# Shaping a Minibinder Against a DUF1844 Protein

The target is a DUF1844 domain-containing protein from a Planctomycetia bacterium, and the sequence used here may represent one domain of it. Its binding site is mostly helical, mixing hydrophobic and polar side chains, with loops contributing the rest.

Target sequence: MPLESKFTEQQLFDQLISSLVHTTWVSLGKIKNPITDKIEKDLHMASVNIDMVDMLYKRMDGNLSESEDKYLSQILSELKSNYINDKSQTSDFHSDDSSESEENNFKSDNNSKNKSEKQKSTSKTKNKI

Starting minibinder, 66 residues: MSERKKKDLKNIARLNIAYNKKGLKELEEEQKGAGGEEAEEIEEYKEIKRLLIDFFKEMIKVLDAQ

All structures and binding outcomes described here come from computation, not from experiment.

The binder meets the site with two helices. On helix 1, Ile12 rests against target Met45, Val48 and Asn49, Leu15 lies against a patch around target Val26, and Asn16 hydrogen-bonds to target Ser19 and Thr23. Helix 2 brings Ile48, Leu51 and Leu52 to the surface formed by target Phe7, Gln15 and Leu16. Each design below mutates the binder and is compared with the baseline, the best design up to that point.

## 1. Asp8→Met

Replacing Asp8 in helix 1 with methionine gives a much poorer predicted binder. The aspartate lies against target Met45, whereas the mutant cannot be placed reliably on the target. Methionine might seem a natural partner for another methionine, but this position may need a shorter or charged side chain.

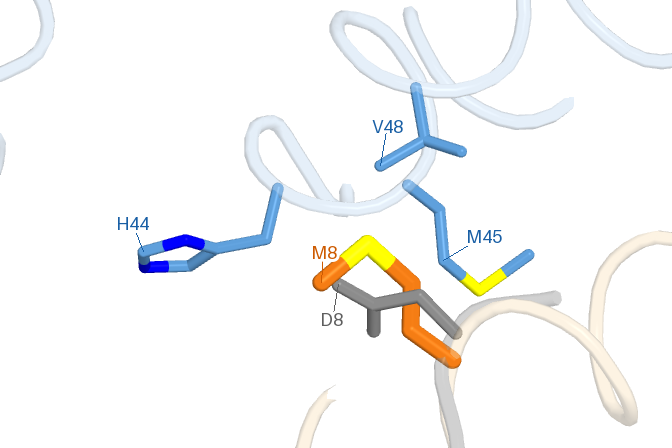
Asp8→Met overlaid on the baseline pose, with the old side chain in gray, the new one in orange, and target His44, Met45 and Val48 in blue. In every panel, a dashed line is a polar contact in that particular model; a bond that most other predictions lack is treated as absent in the text.

## 2. Leu15→Ala

With Leu15→Ala in helix 1, the design is a poorer predicted binder. Leucine reaches target Thr23, Val26, Pro34 and Met45, of which alanine retains only Thr23. Binder Asn16 also loses its hydrogen bond to that threonine. A methyl group is probably too small to cover this largely nonpolar patch.

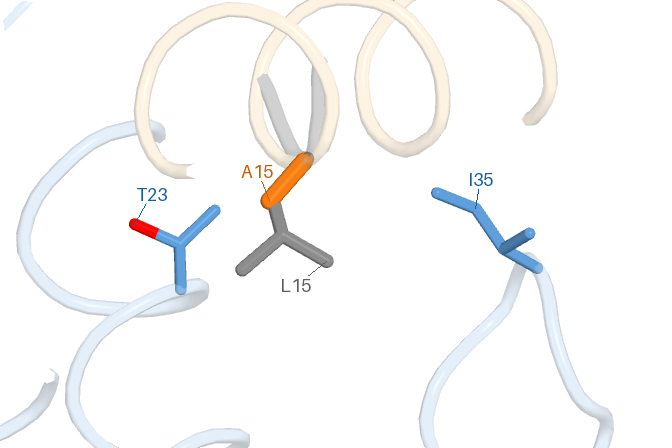
Leu15→Ala near target Thr23 and Ile35, with the old binder overlaid on the new pose.

## 3. Leu52→Phe

The helix 2 mutation Leu52→Phe makes a far poorer predicted binder, so the starting design remains the baseline. Leucine sits against target Gln15 and Leu16, but with phenylalanine no dependable complex emerges. Both side chains are hydrophobic, which suggests that the size or shape of the ring is the difficulty.

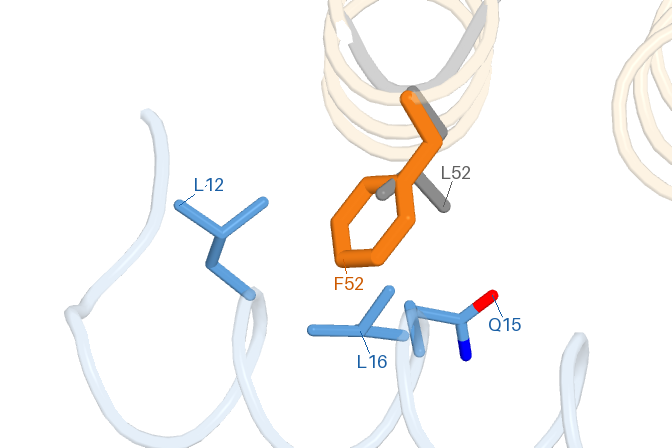
Leu52→Phe overlaid on the baseline pose, beside target Leu12, Gln15 and Leu16.

## 4. Asn16→Thr and Lys21→Glu

Together, Asn16→Thr and Lys21→Glu in helix 1 yield a better predicted binder, which becomes the baseline. Threonine keeps the hydrogen bond to target Thr23, although it gives up asparagine's packing against that residue and its bond to target Ser19. Binder position 21 makes no persistent contact with the target before or after its charge is reversed.

The contacts alone do not explain the gain. A compact hydroxyl side chain may fit well, or the charge change may help indirectly, but neither mutation can be credited separately.

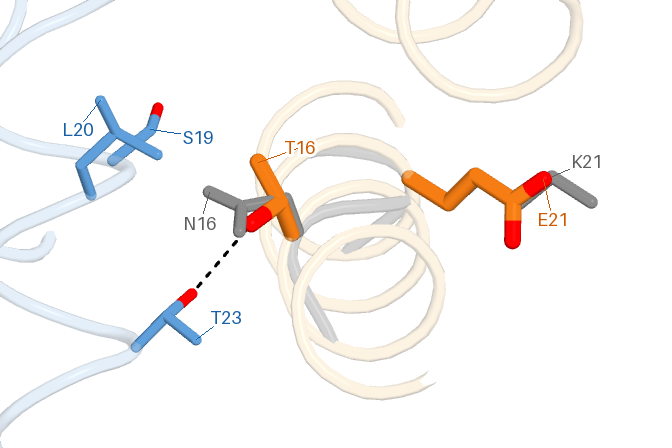
The Asn16→Thr and Lys21→Glu design near target Ser19, Leu20 and Thr23, with the old binder overlaid on the new pose.

## 5. Glu44→Ala

A better predicted binder results from Glu44→Ala in helix 2, and the mutation is carried forward. Glutamate lies against target Lys6, while alanine only grazes target Lys6 and Phe7. A baseline hydrogen bond between binder Asp8 and target His44 also disappears. These losses do not account for an improvement, though alanine's strong preference for helices may steady the binder.

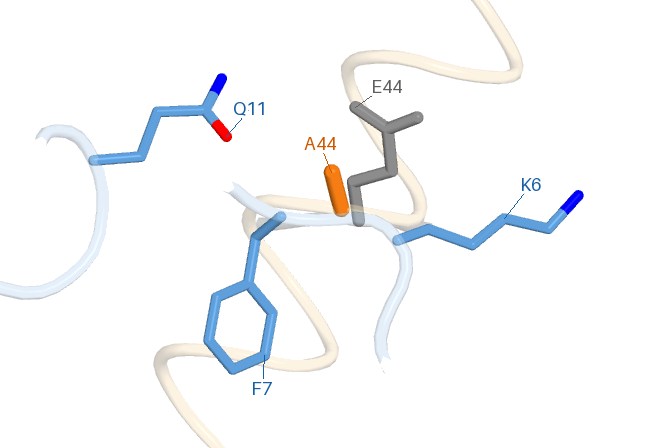
Glu44→Ala beside target Lys6, Phe7 and Gln11.

## 6. Tyr19→Phe

Changing Tyr19 in helix 1 to phenylalanine gives a comparable predicted binder, and the baseline keeps tyrosine. Either ring rests against target Ser19 and His22. The hydroxyl group that distinguishes them appears to add little to this contact.

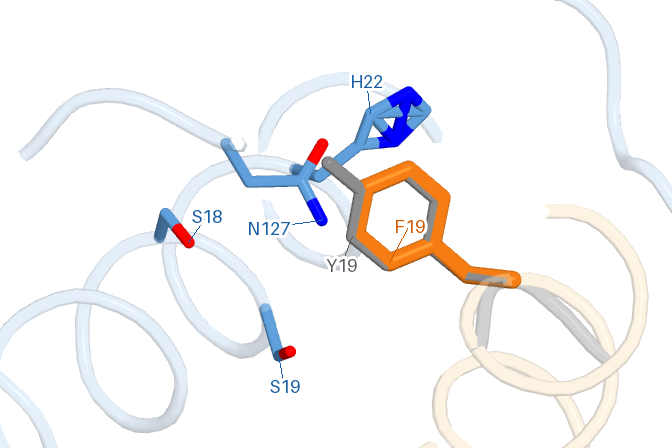
Tyr19→Phe near target Ser18, Ser19 and His22, with the old binder overlaid on the new pose.

## 7. Ile12→Leu and Ala18→Tyr

The design combining Ile12→Leu and Ala18→Tyr in helix 1 is a much poorer predicted binder. In the baseline, Ile12 nestles among target Met45, Val48, Asn49 and Met52, and Ala18 meets the target loop at Pro34 and Ile35. The double mutant has no well-defined position on the target. Moving the branch point at position 12 could spoil a close fit, or tyrosine could crowd the loop; this design cannot separate the two.

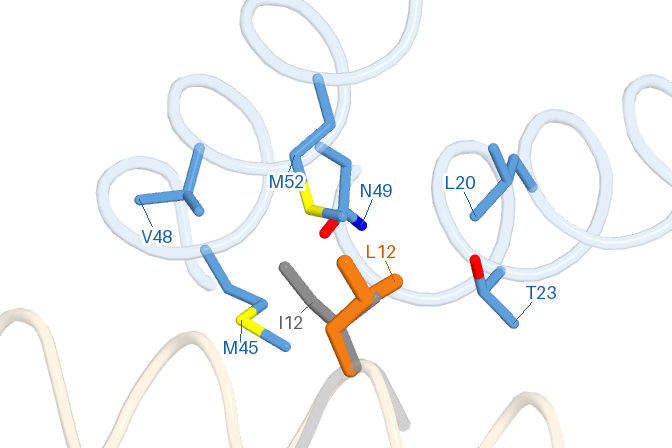
Ile12→Leu among target Met45, Val48, Asn49 and Met52.

## 8. Ile48→Trp

Tryptophan in place of Ile48 produces a far poorer predicted binder. From helix 2, isoleucine contacts target Phe7, Gln11, Leu12 and Gln15, but the mutant's placement is uncertain. A position already so well surrounded probably has no room for a bulky indole ring.

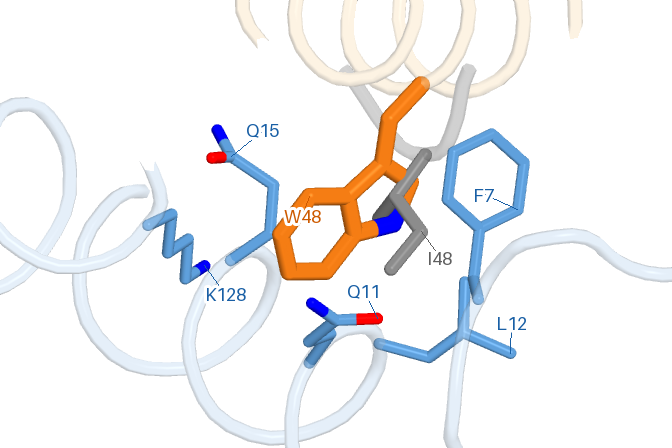
Ile48→Trp with target Phe7, Gln11, Leu12 and Gln15.

## 9. Leu52→Pro

Leu52→Pro leaves the design a much poorer predicted binder. Leucine's contacts with target Gln15 and Leu16 give way to a complex that cannot be modelled with confidence. Proline lacks the backbone amide hydrogen needed for helical hydrogen bonding and may distort helix 2. Taken with design 3, this suggests that the position needs a helix-compatible side chain of about leucine's shape.

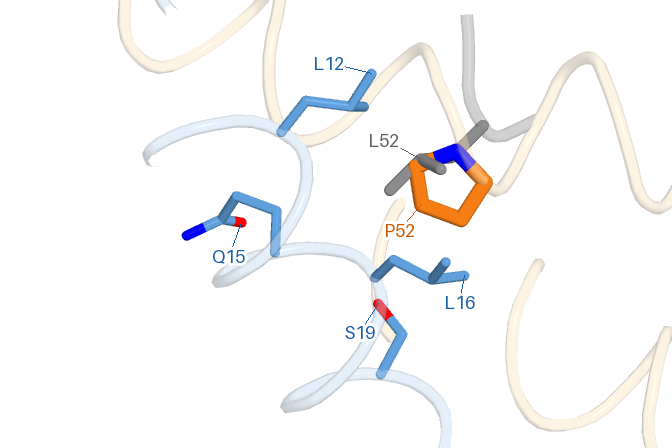
Leu52→Pro overlaid on the baseline pose, near target Leu12, Gln15, Leu16 and Ser19.

## 10. Leu15→Ile

Exchanging Leu15 for isoleucine makes a better predicted binder, and this design is the new baseline. Isoleucine preserves the contacts of helix 1 with target Thr23, Val26, Pro34 and Met45, while dropping the one that leucine had with target Ile35 in the previous baseline. Next door, binder Thr16 now settles against target Ser19.

Because the two side chains are isomers, the gain probably comes from shape. Branching nearer the backbone may let this stretch of helix sit more snugly.

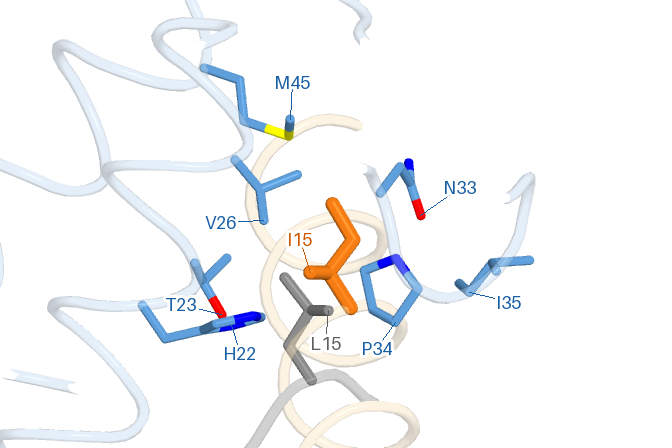
Leu15→Ile among target Thr23, Val26, Pro34, Ile35 and Met45.

## 11. Glu41→Phe

With Glu41→Phe in helix 2, the design is about as good a predicted binder as the baseline, which stays unchanged. Neither side chain holds a lasting contact with the target. Extra hydrophobic surface seems to offer little when it has no partner.

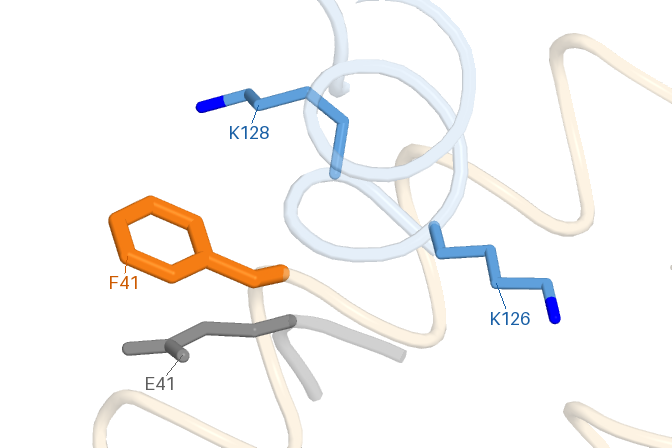
Glu41→Phe with target Lys126 and Lys128.

## 12. Arg4→Lys and Thr16→His

Introducing Arg4→Lys and Thr16→His into helix 1 gives a far poorer predicted binder. In the baseline, Arg4 both leans on and hydrogen-bonds to target His44, while Thr16 touches target Ser19 and bonds to target Thr23. No reliable arrangement is found for the mutant. Lysine keeps the charge but lacks arginine's flat guanidinium group, and histidine is considerably larger than threonine, so on this evidence either could be responsible.

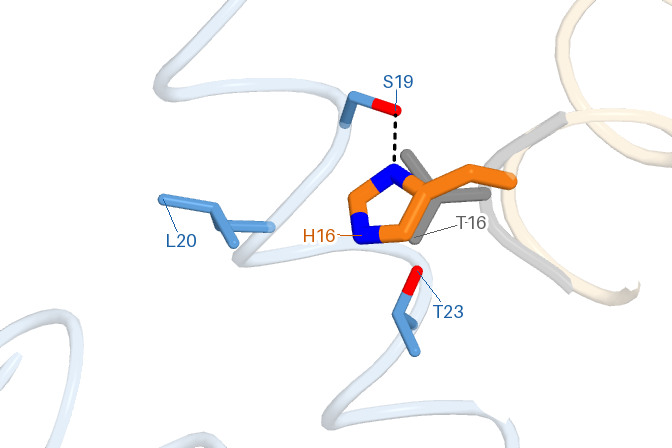
Thr16→His beside target Ser19, Leu20 and Thr23.

## 13. Ile15→Phe

The Ile15→Phe design is a much poorer predicted binder. The ring still reaches from helix 1 to target Thr23, Val26 and Met45, but on the target loop it trades Pro34 for Asn33 and Ile35. Binder Thr16 no longer rests against target Ser19.

The larger side chain may prop the helix out of position. With alanine apparently too small and phenylalanine too bulky, this patch seems to suit a medium-sized aliphatic residue.

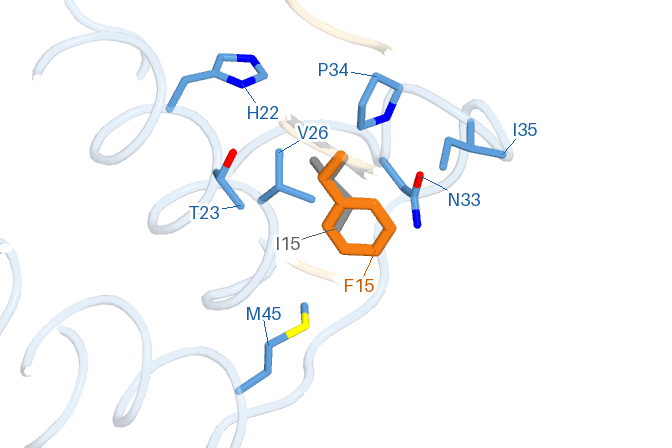
Ile15→Phe among target Thr23, Val26, Asn33, Pro34, Ile35 and Met45.

## 14. Phe56→Leu

A far poorer predicted binder follows from Phe56→Leu in helix 2. The baseline phenylalanine lies against target Leu16 and Leu20, whereas leucine maintains no contact with the target. Elsewhere, binder Leu9 parts from target Val48 and binder Leu52 from target Leu16. Losses on both helices suggest that the reach of the ring helps seat the whole binder.

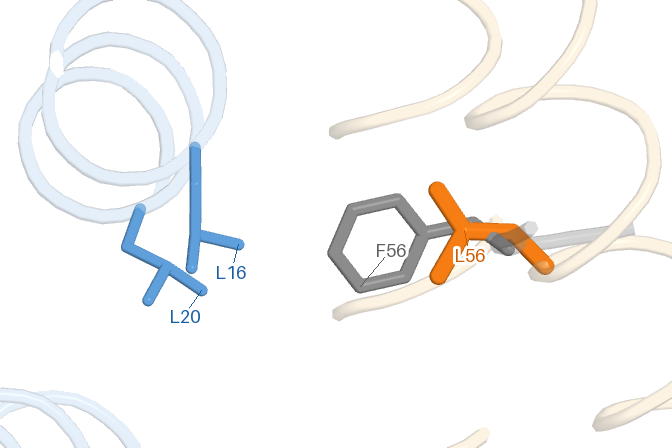
Phe56→Leu beside target Leu16 and Leu20.

## 15. Phe56→Glu

Mutating Phe56 to glutamate also makes a much poorer predicted binder. The ring that covered target Leu16 and Leu20 is gone, and the bound position becomes uncertain. Burying a carboxylate against leucines would strip away its water without supplying polar partners, a likely penalty on top of losing the ring.

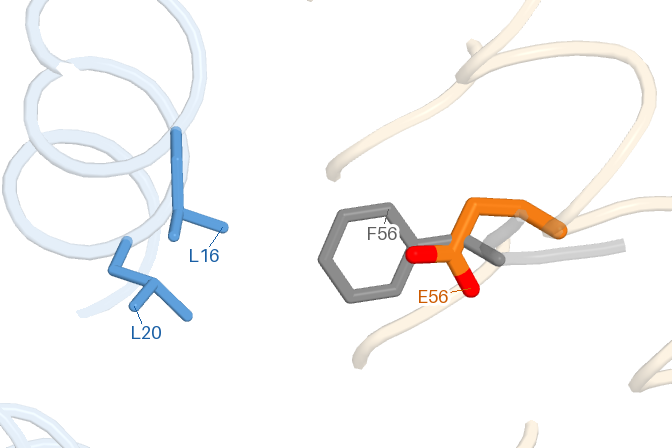
Phe56→Glu beside target Leu16 and Leu20.

## 16. Glu47→Leu

Glu47→Leu in helix 2 gives a roughly equivalent predicted binder and is not retained. Glutamate touches target Phe7, and leucine touches target Lys6 as well. However, binder Phe56 loses its contact with target Leu16, so the local gain may be offset farther along the helix.

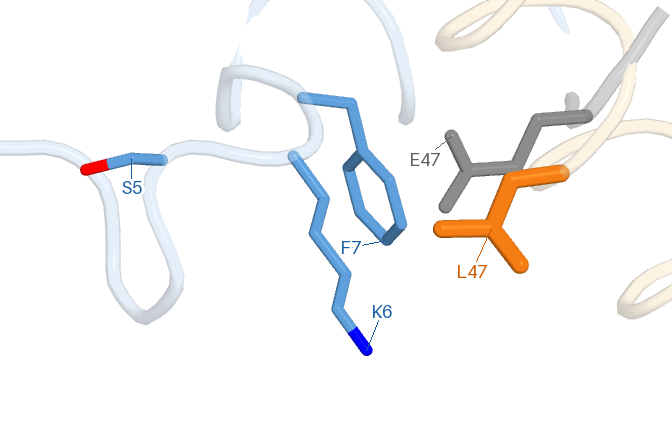
Glu47→Leu near target Ser5, Lys6 and Phe7.

## 17. Arg14→Lys

After Arg14→Lys in helix 1, the design is neither a clearly better nor a clearly poorer predicted binder, and arginine stays. Each side chain merely brushes target Ile35, and the positive charge is conserved. Binder Glu47 gains a contact with target Ser5, to no evident benefit.

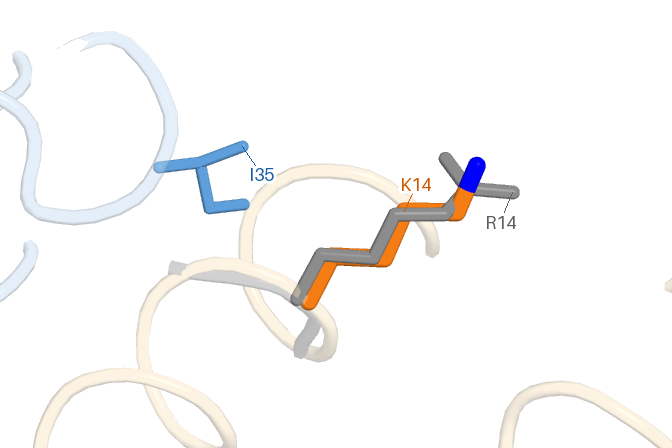
Arg14→Lys near target Ile35.

## 18. Thr16→His

On its own, Thr16→His produces a far poorer predicted binder. Threonine fits against target Ser19 and hydrogen-bonds to target Thr23, but the histidine mutant finds no convincing placement. Since the smaller asparagine and threonine are both accommodated, the imidazole ring is probably too large for this spot on helix 1. This mutation is enough to account for design 12, leaving the effect of Arg4→Lys unknown.

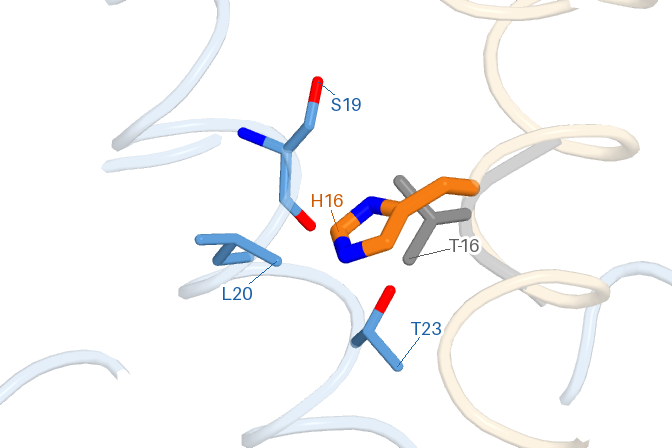
Thr16→His overlaid on the baseline pose, beside target Ser19, Leu20 and Thr23.

## 19. Glu38→Gln

The helix 2 mutation Glu38→Gln yields a similar predicted binder, so the baseline stands. Neither residue engages the target consistently, and removing the charge at this position appears to matter little.

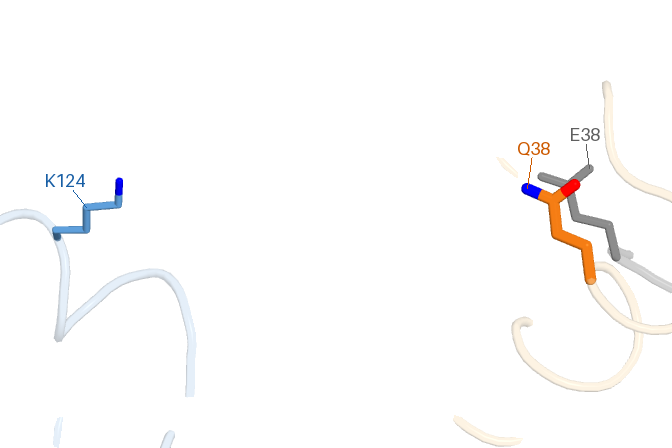
Glu38→Gln with target Lys124.

## What the target wants from a binder

The best design overall is design 10, which carries Leu15→Ile, Asn16→Thr, Lys21→Glu and Glu44→Ala. It is a far better predicted binder than the starting design, and its interface is modelled with confidence.

Final sequence: MSERKKKDLKNIARITIAYNEKGLKELEEEQKGAGGEEAEEIEAYKEIKRLLIDFFKEMIKVLDAQ

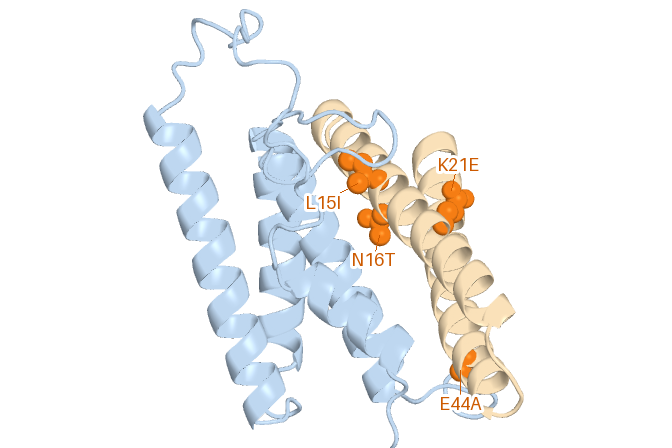
The final complex, with the target in pale blue, the binder in pale orange, and the side chains that differ from the start as orange spheres.

On helix 1, the predictions favor medium-sized aliphatic side chains alongside compact polar ones. Isoleucine is the best residue tried at position 15, facing target Thr23, Val26, Pro34 and Met45, while binder Ile12 covers the patch around target Val48 and Met52. Binder Thr16 and Asn20 supply hydrogen bonds to target Thr23 and Ser19, respectively. Around this center, binder Arg4 and Asp8 bond to target His44 in the final model, binder Ala18 meets the target loop, and either tyrosine or phenylalanine at position 19 lies against target His22.

On helix 2, the favored residues are hydrophobic and particular in shape: isoleucine at 48 against target Phe7 and Leu12, leucine at 52 against target Gln15 and Leu16, and phenylalanine at 56 against target Leu16 and Leu20. Alanine is preferred to glutamate at position 44, on the rim. The substitutions tried at binder positions 14, 38, 41 and 47 make little difference.

The predictions argue against larger rings at binder positions 15, 16, 48 and 52, smaller side chains at 15 and 56, a charge at 56, proline at 52, methionine at 8, and the pairing of Leu12 with Tyr18. Overall, they favor intact helices whose central side chains match the available space, with hydrophobic groups on the nonpolar patches and small hydrogen-bonding groups facing the target's serine and threonine.